Designing a minibinder against superoxide dismutase

How does a small protein grip a surface where charges, histidines and aromatic rings sit side by side? Covering nonpolar groups is usually favorable, but polar groups that lose their water need new partners. That is the problem posed by this largely helical site on superoxide dismutase, approached here with an 80-residue minibinder.

The target: MAKEYYKLPPLAYGYDELEPYISEEQLRLHHDKHHQSYVDNLNSIIKMVEKAREEGKDYDYKAATKAASFNAGGNVLHDYFWWEMMPAEKAGEEPVGELLEQIKKDFGSFERFKKEFSQVALTVEGSGWAALTYCGDTHRLSPIQIEKHNVNVYPDYPIIMVLDMWEHAYYIDYRNEKAKFVDGFWNIINWEELDKHFKKYL

The starting binder: GEDDEGLSEEEKPEKLGYYFMIVEQMSQYLNEEEMEKFEENLSKLSLEEQKKIYNEIMNNLLSEELAKEIMAYVEEKANQ

Backbone model:
Amino acid sequence: MAKEYYKLPPLAYGYDELEPYISEEQLRLHHDKHHQSYVDNLNSIIKMVEKAREEGKDYDYKAATKAASFNAGGNVLHDYFWWEMMPAEKAGEEPVGELLEQIKKDFGSFERFKKEFSQVALTVEGSGWAALTYCGDTHRLSPIQIEKHNVNVYPDYPIIMVLDMWEHAYYIDYRNEKAKFVDGFWNIINWEELDKHFKKYL
Amino acid sequence: GEDDEGLSEEEKPEKLGYYFMIVEQMSQYLNEEEMEKFEENLSKLSLEEQKKIYNEIMNNLLSEELAKEIMAYVEEKANQ
């Protein structure tokens, strides 16, 4: 039986279809190079560990578990990032369905949520993500900041939406103007797919 | 910067891509002060040197010890 490994998922849109908000050059590098590197490194770690187990050998347990966590986070968060976006001409202006109702409940309005999430993204220090999580115990959405790819992640709280605030995500198109990147992101969100995703946890 | 001289318009984004991929991996082990110095030194290196560093990271298990070795190597190369 062949062992299964991680794979870079294809985009659901063309490399130039998120313009003018994310350039073709940016998307090609971000998806084909950055995300692919997390996939490759994670698989390399898995294979090294499997070989060590088969041979009855030790491996560097601390380094392997830290590197796997980092690269798995990088892989999964980028999956969410690609999945949640779509061409601007097809994107809705606002959330829909159950997600919209939950946003209204928790934040009072989409406008307030947009403001809070944007500020959470803009205040990420160094390399990291803004993410929207859902707590099934209290039925609440909460914005969080994830450091790197794997620090400050809430255990067992599904991630509903993410925004990559690593410089690799915006520097080609926006240089140091992070606010323009964040403002642009709101034009390319696939709200219907986010609602489908959110409903899995209701 | 000065290290970008002689690169085609297609090679400049490639070099920036390697730069960020290296910085991302190194951030696992370097603190804020170390990262600032590392980023400055790495930016001075050629595309070919950055490819070499990236390949070293991807072909090995990146540990704190290897990260410190890479940091020292990049500093040495940046000062040549």
């Amino acid at each position: 039986m062949a062992k299964e490994y991680y794979k870079l998922p294809p985009l659901a849109y063309g490399y130039d279809e998120l313009e003018p908000y994310i350039s073709e050059e940016q998307l090609r590098l971000h998806h084909d190079k950055h995300h692919q590197s997390y996939v490759d490194n994670l698989n390399s770690i898995i294979k090294m560990v499997e070989k060590a187990r088969e041979e009855g050998k030790d491996y560097d347990y601390k380094a392997a578990t830290k590197a796997a966590s980092f690269n798995a986070g990088g892989n999964v968060l980028h999956d969410y990032f690609w999945w949640e976006m779509m061409p601007a001409e097809k994107a809705g202006e606002e959330p829909v369905g159950e997600l919209l109702e939950q946003i209204k409940k928790d934040f009072g309005s989409f406008e307030r949520f947009k403001k809070e999430f944007s500020q959470v993204a803009l205040t990420v220090e160094g390399s990291g993500w803004a993410a929207l999580t859902y707590c099934g115990d209290t039925h609440r959405l909460s914005p969080i900041q994830i450091e790197k790819h794997n620090v400050n992640v809430y255990p067992d709280y599904p991630i509903i939406m993410v925004l990559d605030m690593w410089e690799h995500a915006y520097y080609i198109d926006y240089r140091n103007e992070k606010a323009k990147f964040v403002d642009g992101f709101w034009n390319i969100i696939n709200w219907e797919e986010l609602d489908k995703h959110f409903k899995k946890y209701l | 910067g000065e290290d970008d001289e002689g690169l085609s318009e297609e090679e400049k984004p490639e070099k920036l891509g390697y730069y960020f991929m290296i910085v991302e991996q190194m951030s696992q082990y370097l603190n804020e002060e170390e990262m600032e110095k590392f980023e400055e030194n790495l930016s001075k290196l050629s595309l070919e040197e950055q490819k070499k560093i990236y390949n070293e990271i991807m072909n090995n298990l990146l540990s704190e010890e290897l990260a410190k070795e890479i940091m020292a190597y990049v500093e040495e190369k940046a000062n040549q």

All the structures and effects described here are computed predictions, untested by experiment. Each round changes the template, meaning the best design so far, and is judged against it.

Round 1. Q: Does L62D do anything to binding at all? A: Yes, it is predicted to weaken it greatly. L62, in a binder loop, only grazes target A63 and A67, yet the aspartate variant has no reliable pose. A charge may be costly beside these nonpolar residues. The starting design remains the template.

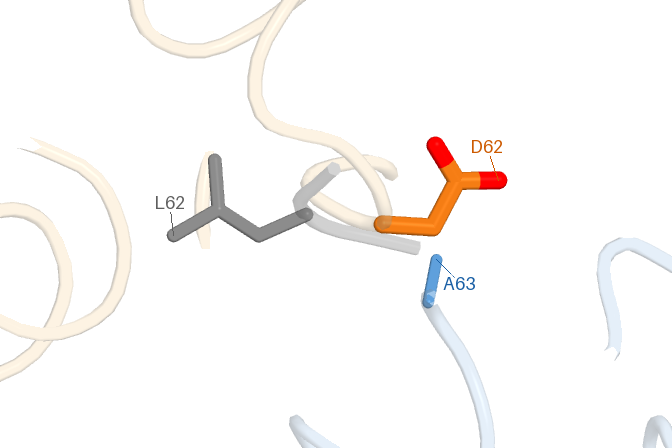
L62D overlaid on the earlier pose near target A63, with the old side chain gray, the new one orange and target residues blue. Throughout, dashed lines are the polar contacts of just the one model drawn; a bond that most other predictions lack is treated as absent in the text.

Round 2. Q: True or false: E24D strengthens binding to the target. A: True, predicted binding improves. On the binder's first helix, both acids hydrogen-bond to target H34, Y38 and H168 and rest against W166 and H168. The shorter side chain may fit more comfortably, but the unchanged contacts don't explain the gain. E24D enters the template.

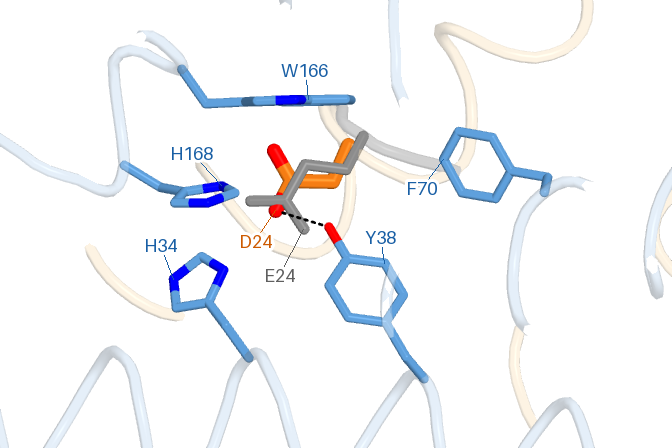
E24D with target H34, Y38, F70, W166 and H168.

Round 3. Q: Is the M21D variant worse at binding than the template? A: No, it is predicted to be far better. This first-helix methionine lies against target K33 and H34. Aspartate keeps both contacts, adding a salt bridge to K33 and hydrogen bonds to target H34 and S37. Binder Y18 and Y54 also gain interactions, while D24 and S27 lose hydrogen bonds. Giving this polar patch a charged partner probably outweighs those losses. M21D is carried forward.

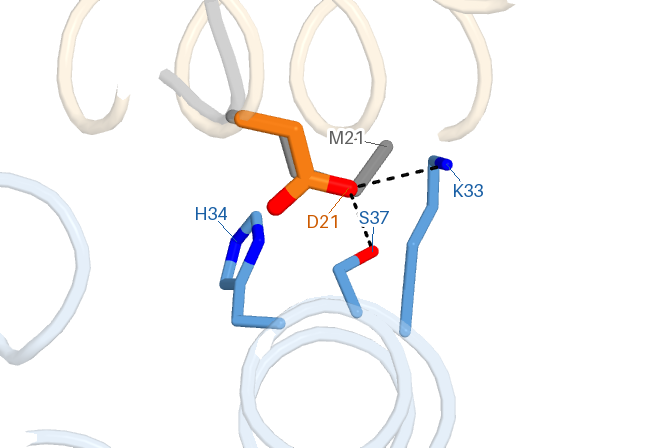
M21D with target K33, H34 and S37.

Round 4. Q: Does G17W+Y18W+F20K+E64Q enhance binding? A: No, it sharply reduces predicted binding. Binder W17 reaches target L29, E167, H168, Y171 and I172, while K20 trades the phenylalanine's broad packing for a salt bridge to E167. The pose shifts, and binder positions 18 and 21 lose hold of target K33. The new contacts apparently cost more than they bring, though no single change can be blamed.

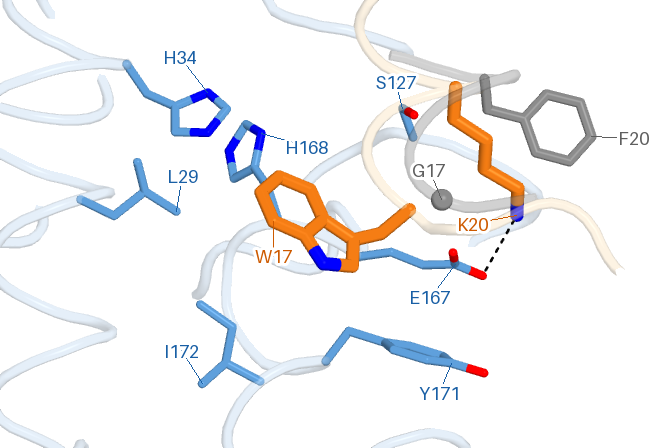
G17W and F20K, with the old binder overlaid on the new pose, near target L29, E167, H168 and Y171.

Round 5. Q: Does binding get worse or better with P13L+F20Q+D24M+Q25V? A: Much worse, the prediction says, and no dependable pose emerges. These first-helix changes remove the F20 ring and the polar groups that bond D24 to target H168 and Q25 to target N41 and N71. Any of the four could contribute.

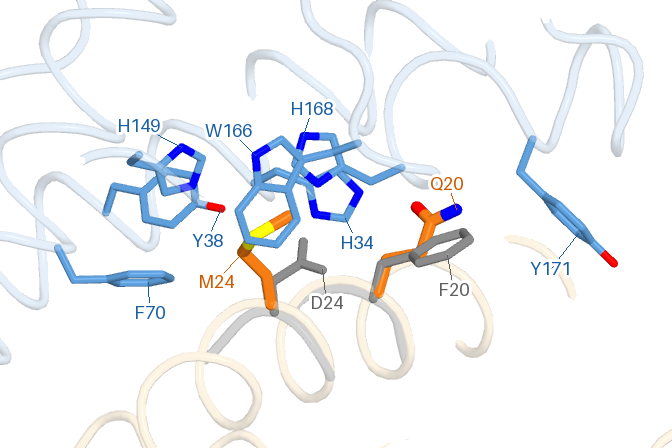
D24M and F20Q overlaid on the earlier pose near target H34, W166, H168 and Y171.

Round 6. Q: Does F20Y do anything to binding at all? A: Yes, modelled binding weakens greatly. Binder F20 nestles against target E167, H168 and Y171, whereas the tyrosine variant cannot be placed with confidence. The only addition is a hydroxyl, which may lack either room or a hydrogen-bond partner.

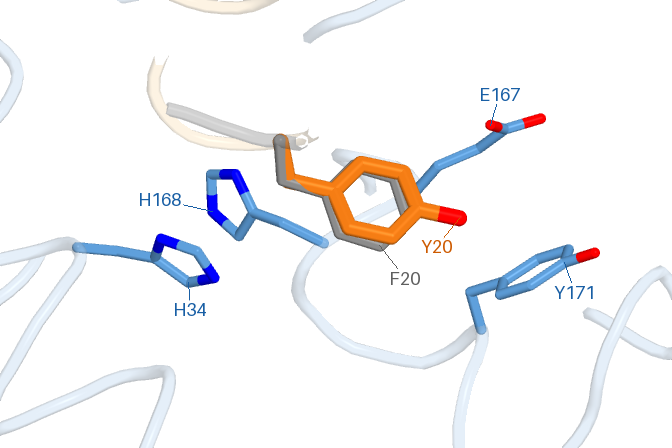
F20Y overlaid on the earlier pose near target H34, E167, H168 and Y171.

Round 7. Q: True or false: F20Y+D24H+Q25H+Y54F strengthens binding. A: False; predicted binding gets far weaker, and the pose is uncertain. Histidines replace two hydrogen-bonding residues on the binder's first helix, and Y54F removes the hydroxyl available to target S37. F20Y is damaging alone, so this says little about the other three.

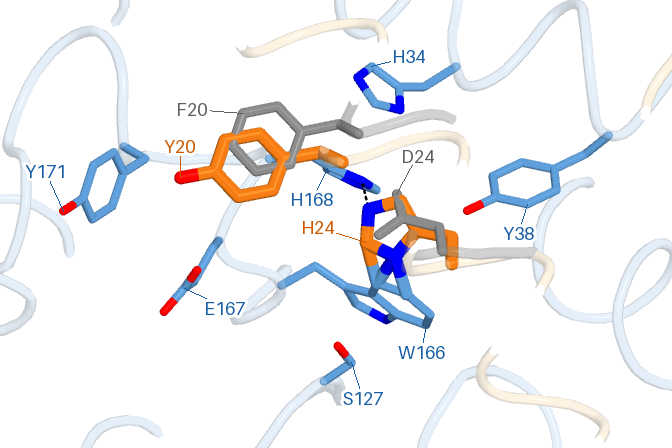
D24H and F20Y with target H34, Y38, W166, E167 and H168.

Round 8. Q: Is the Y29F variant worse at binding than the template? A: No, it is predicted to be equivalent. Binder Y29 leans on target K66, while phenylalanine makes no lasting contact. That interaction seems to contribute little, and the template keeps Y29.

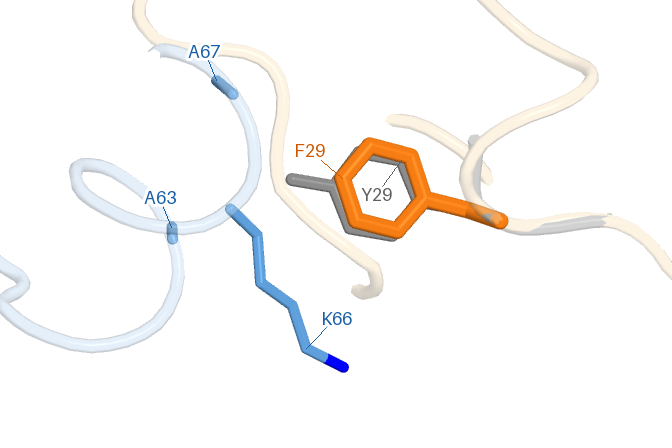
Y29F with target A63, K66 and A67.

Round 9. Q: Does L16E+D21N+Q25S+L62R enhance binding? A: No, computed binding falls steeply, with no trustworthy pose. The binder loses the charge that pairs with target K33 and shortens the side chain reaching target N41 and N71. Two leucines near nonpolar target residues also become charged. These effects cannot be separated here.

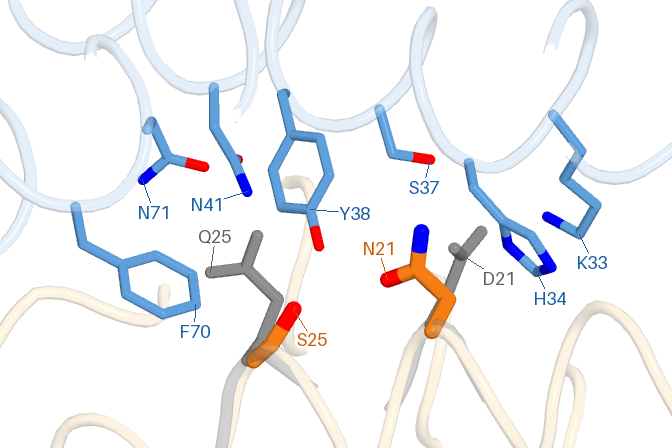
D21N and Q25S overlaid on the earlier pose near target K33, H34, N41 and N71.

Round 10. Q: Does binding get worse or better with D21N alone? A: Much worse, by prediction. Asparagine still hydrogen-bonds to target H34 but loses the K33 salt bridge and the S37 hydrogen bond. Binder Q25 also loses its bond to target N41. Since the two side chains are similar in size, charge probably matters in this template.

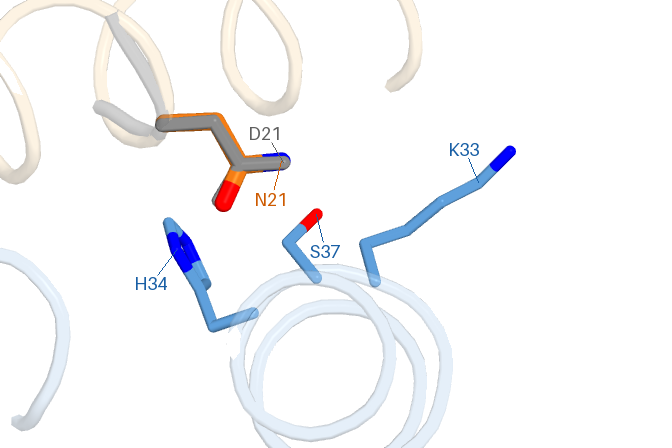
D21N with target K33, H34 and S37.

Round 11. Q: Does G17I do anything to binding at all? A: Yes, it is expected to weaken it severely. Binder G17 just brushes target L29, K33 and H34. Isoleucine presses against K33, binder D21 loses its packing there, and binder E39 ends up near the like-charged target E167. Extra bulk may disturb the fit of the first helix.

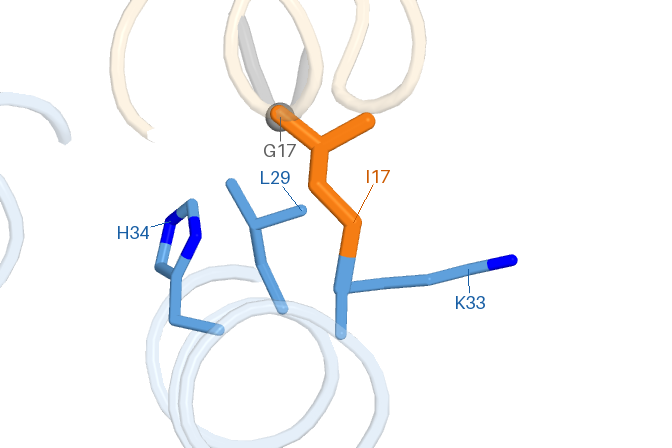
G17I with target L29, K33 and H34.

Round 12. Q: True or false: K68A strengthens binding. A: False; predicted binding is essentially unchanged. At this position on the binder's fourth helix, neither lysine nor alanine makes steady contact with the target. The template keeps K68.

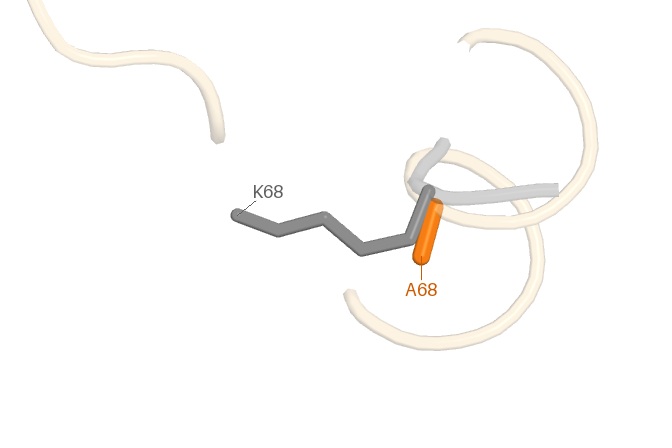
K68A, with no target residue close enough to draw.

Round 13. Q: Is G17D+Q25V+M58Y+E64Q worse at binding than the template? A: Yes, it is predicted to be far worse, with no convincing pose. Valine cannot make binder Q25's side-chain hydrogen bonds, and tyrosine brings a rigid ring where M58 meets target S37, D40 and N41. Crowding at binder position 17 is another possibility, but the cause is unresolved.

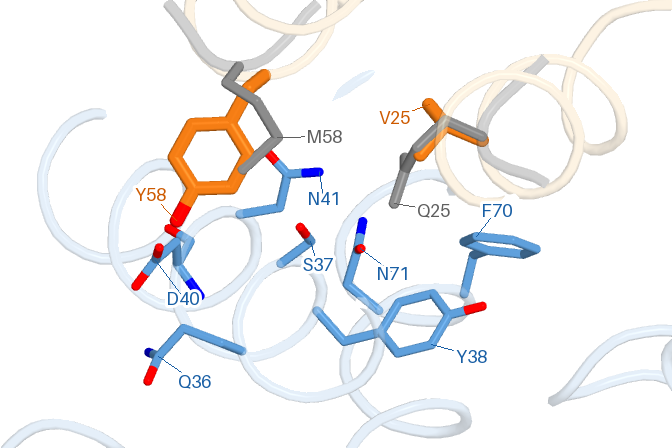
M58Y and Q25V overlaid on the earlier pose near target S37, D40, N41 and N71.

Round 14. Q: Does Y29Q enhance binding? A: No, modelled binding is about the same. Glutamine only skims target K66, where tyrosine rests against it. As in round 8, this first-helix contact looks dispensable, and the template stands.

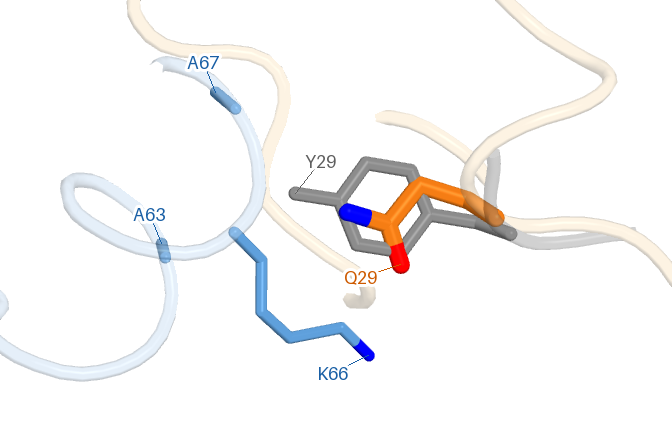
Y29Q with target A63, K66 and A67.

Round 15. Q: Does binding get worse or better with D21W? A: Much worse, according to the prediction. Tryptophan spreads over target H34, S37 and N41 but gives up aspartate's salt bridge and hydrogen bonds. Binder D24 regains bonds to target H34 and Y38, while binder Q25 loses one to target N41. Bulk seems a poor substitute for polar pairing here.

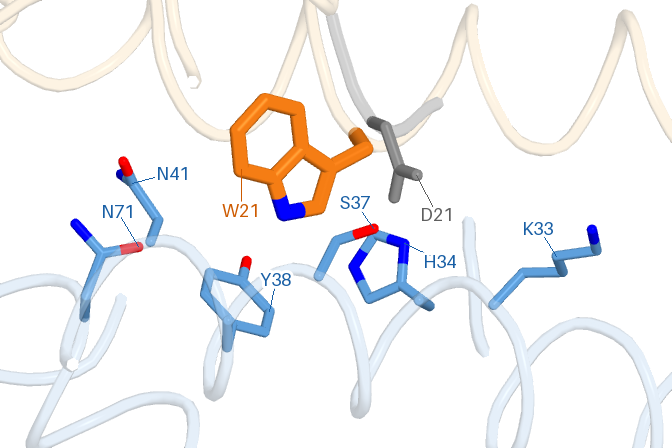
D21W with target K33, H34, S37 and N41.

Round 16. Q: Does P13F+D21N+E39K+M58L do anything to binding at all? A: Yes, it is predicted to strengthen it. Where binder P13 touches target E25, F13 lies against target R28, L29 and K33. On the binder's second helix, K39 forms a new salt bridge to target E167. On the third, L58 keeps contact with target D40 and N41 and adds a backbone hydrogen bond to S44.

Binder N21 hydrogen-bonds to target H34 and the K33 backbone, while binder E14 takes over the K33 salt bridge. That handover may explain why D21N, so costly alone, is tolerated here. No one change can take the credit, and all four enter the template.

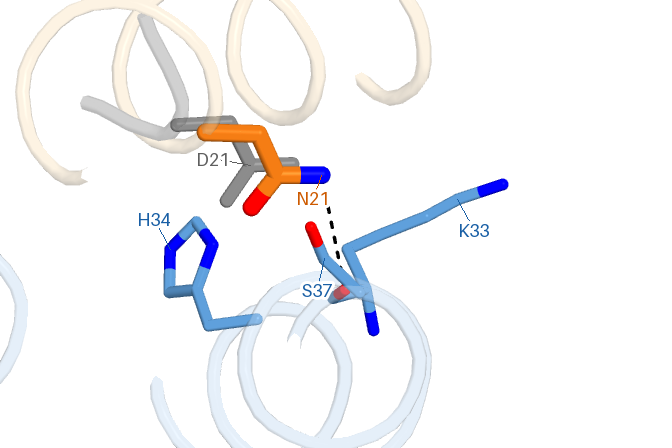
D21N with target K33, H34 and S37.

Round 17. Q: True or false: S27T strengthens binding. A: False; computed binding is essentially unchanged. On the binder's first helix, threonine keeps serine's contact with target W166 and adds a backbone hydrogen bond to target K148. The extra bond brings no evident benefit, so S27 stays.

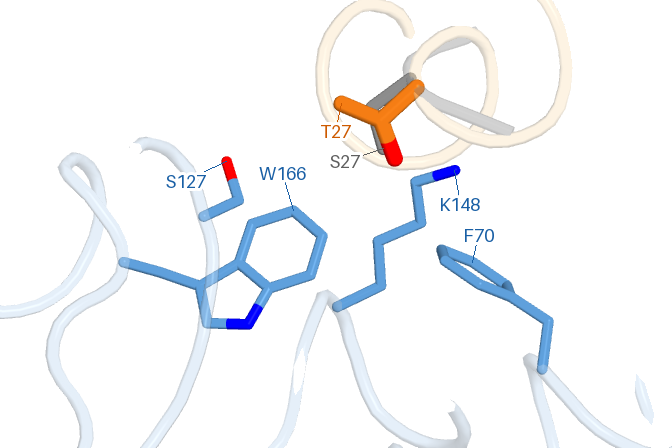
S27T with target F70, S127, K148 and W166.

The best design is the round 16 template, which carries P13F+M21N+E24D+E39K+M58L relative to the start and is predicted to bind far better than it.

Its sequence: GEDDEGLSEEEKFEKLGYYFNIVDQMSQYLNEEEMEKFKENLSKLSLEEQKKIYNEILNNLLSEELAKEIMAYVEEKANQ

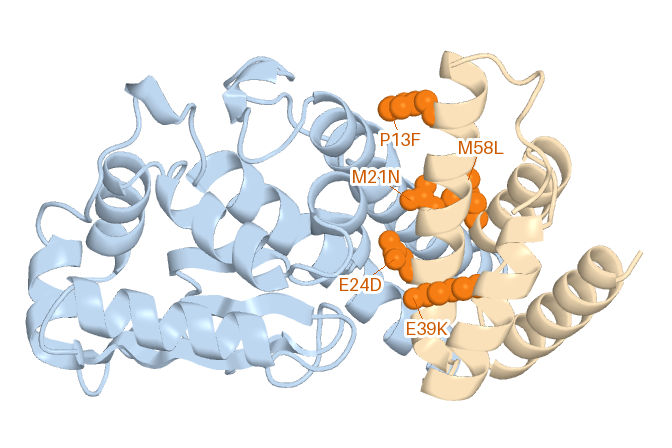
The final complex, with the target pale blue, the binder pale orange and side chains that differ from the start as orange spheres.

So what does this target want? The predictions favor an interface carried by the binder's first helix: phenylalanine at 20 against target H34, E167 and H168, aspartate at 24 bonding to H168, and a small polar residue at 21 facing H34 and S37. They also favor an acid paired with target K33, supplied by binder D21 or, in the final combination, E14. Binder Q25 meets target F70 and N71, though it is never changed alone.

Around this core, the favored combination has an aromatic ring at binder position 13, a positive charge at 39 and leucine at 58. Binder positions 27, 29 and 68 tolerate the substitutions tried. The predictions argue against bulk at 17, tryptophan at 21, aspartate at 62, even one added hydroxyl at 20, and leaving target K33 without an acidic partner.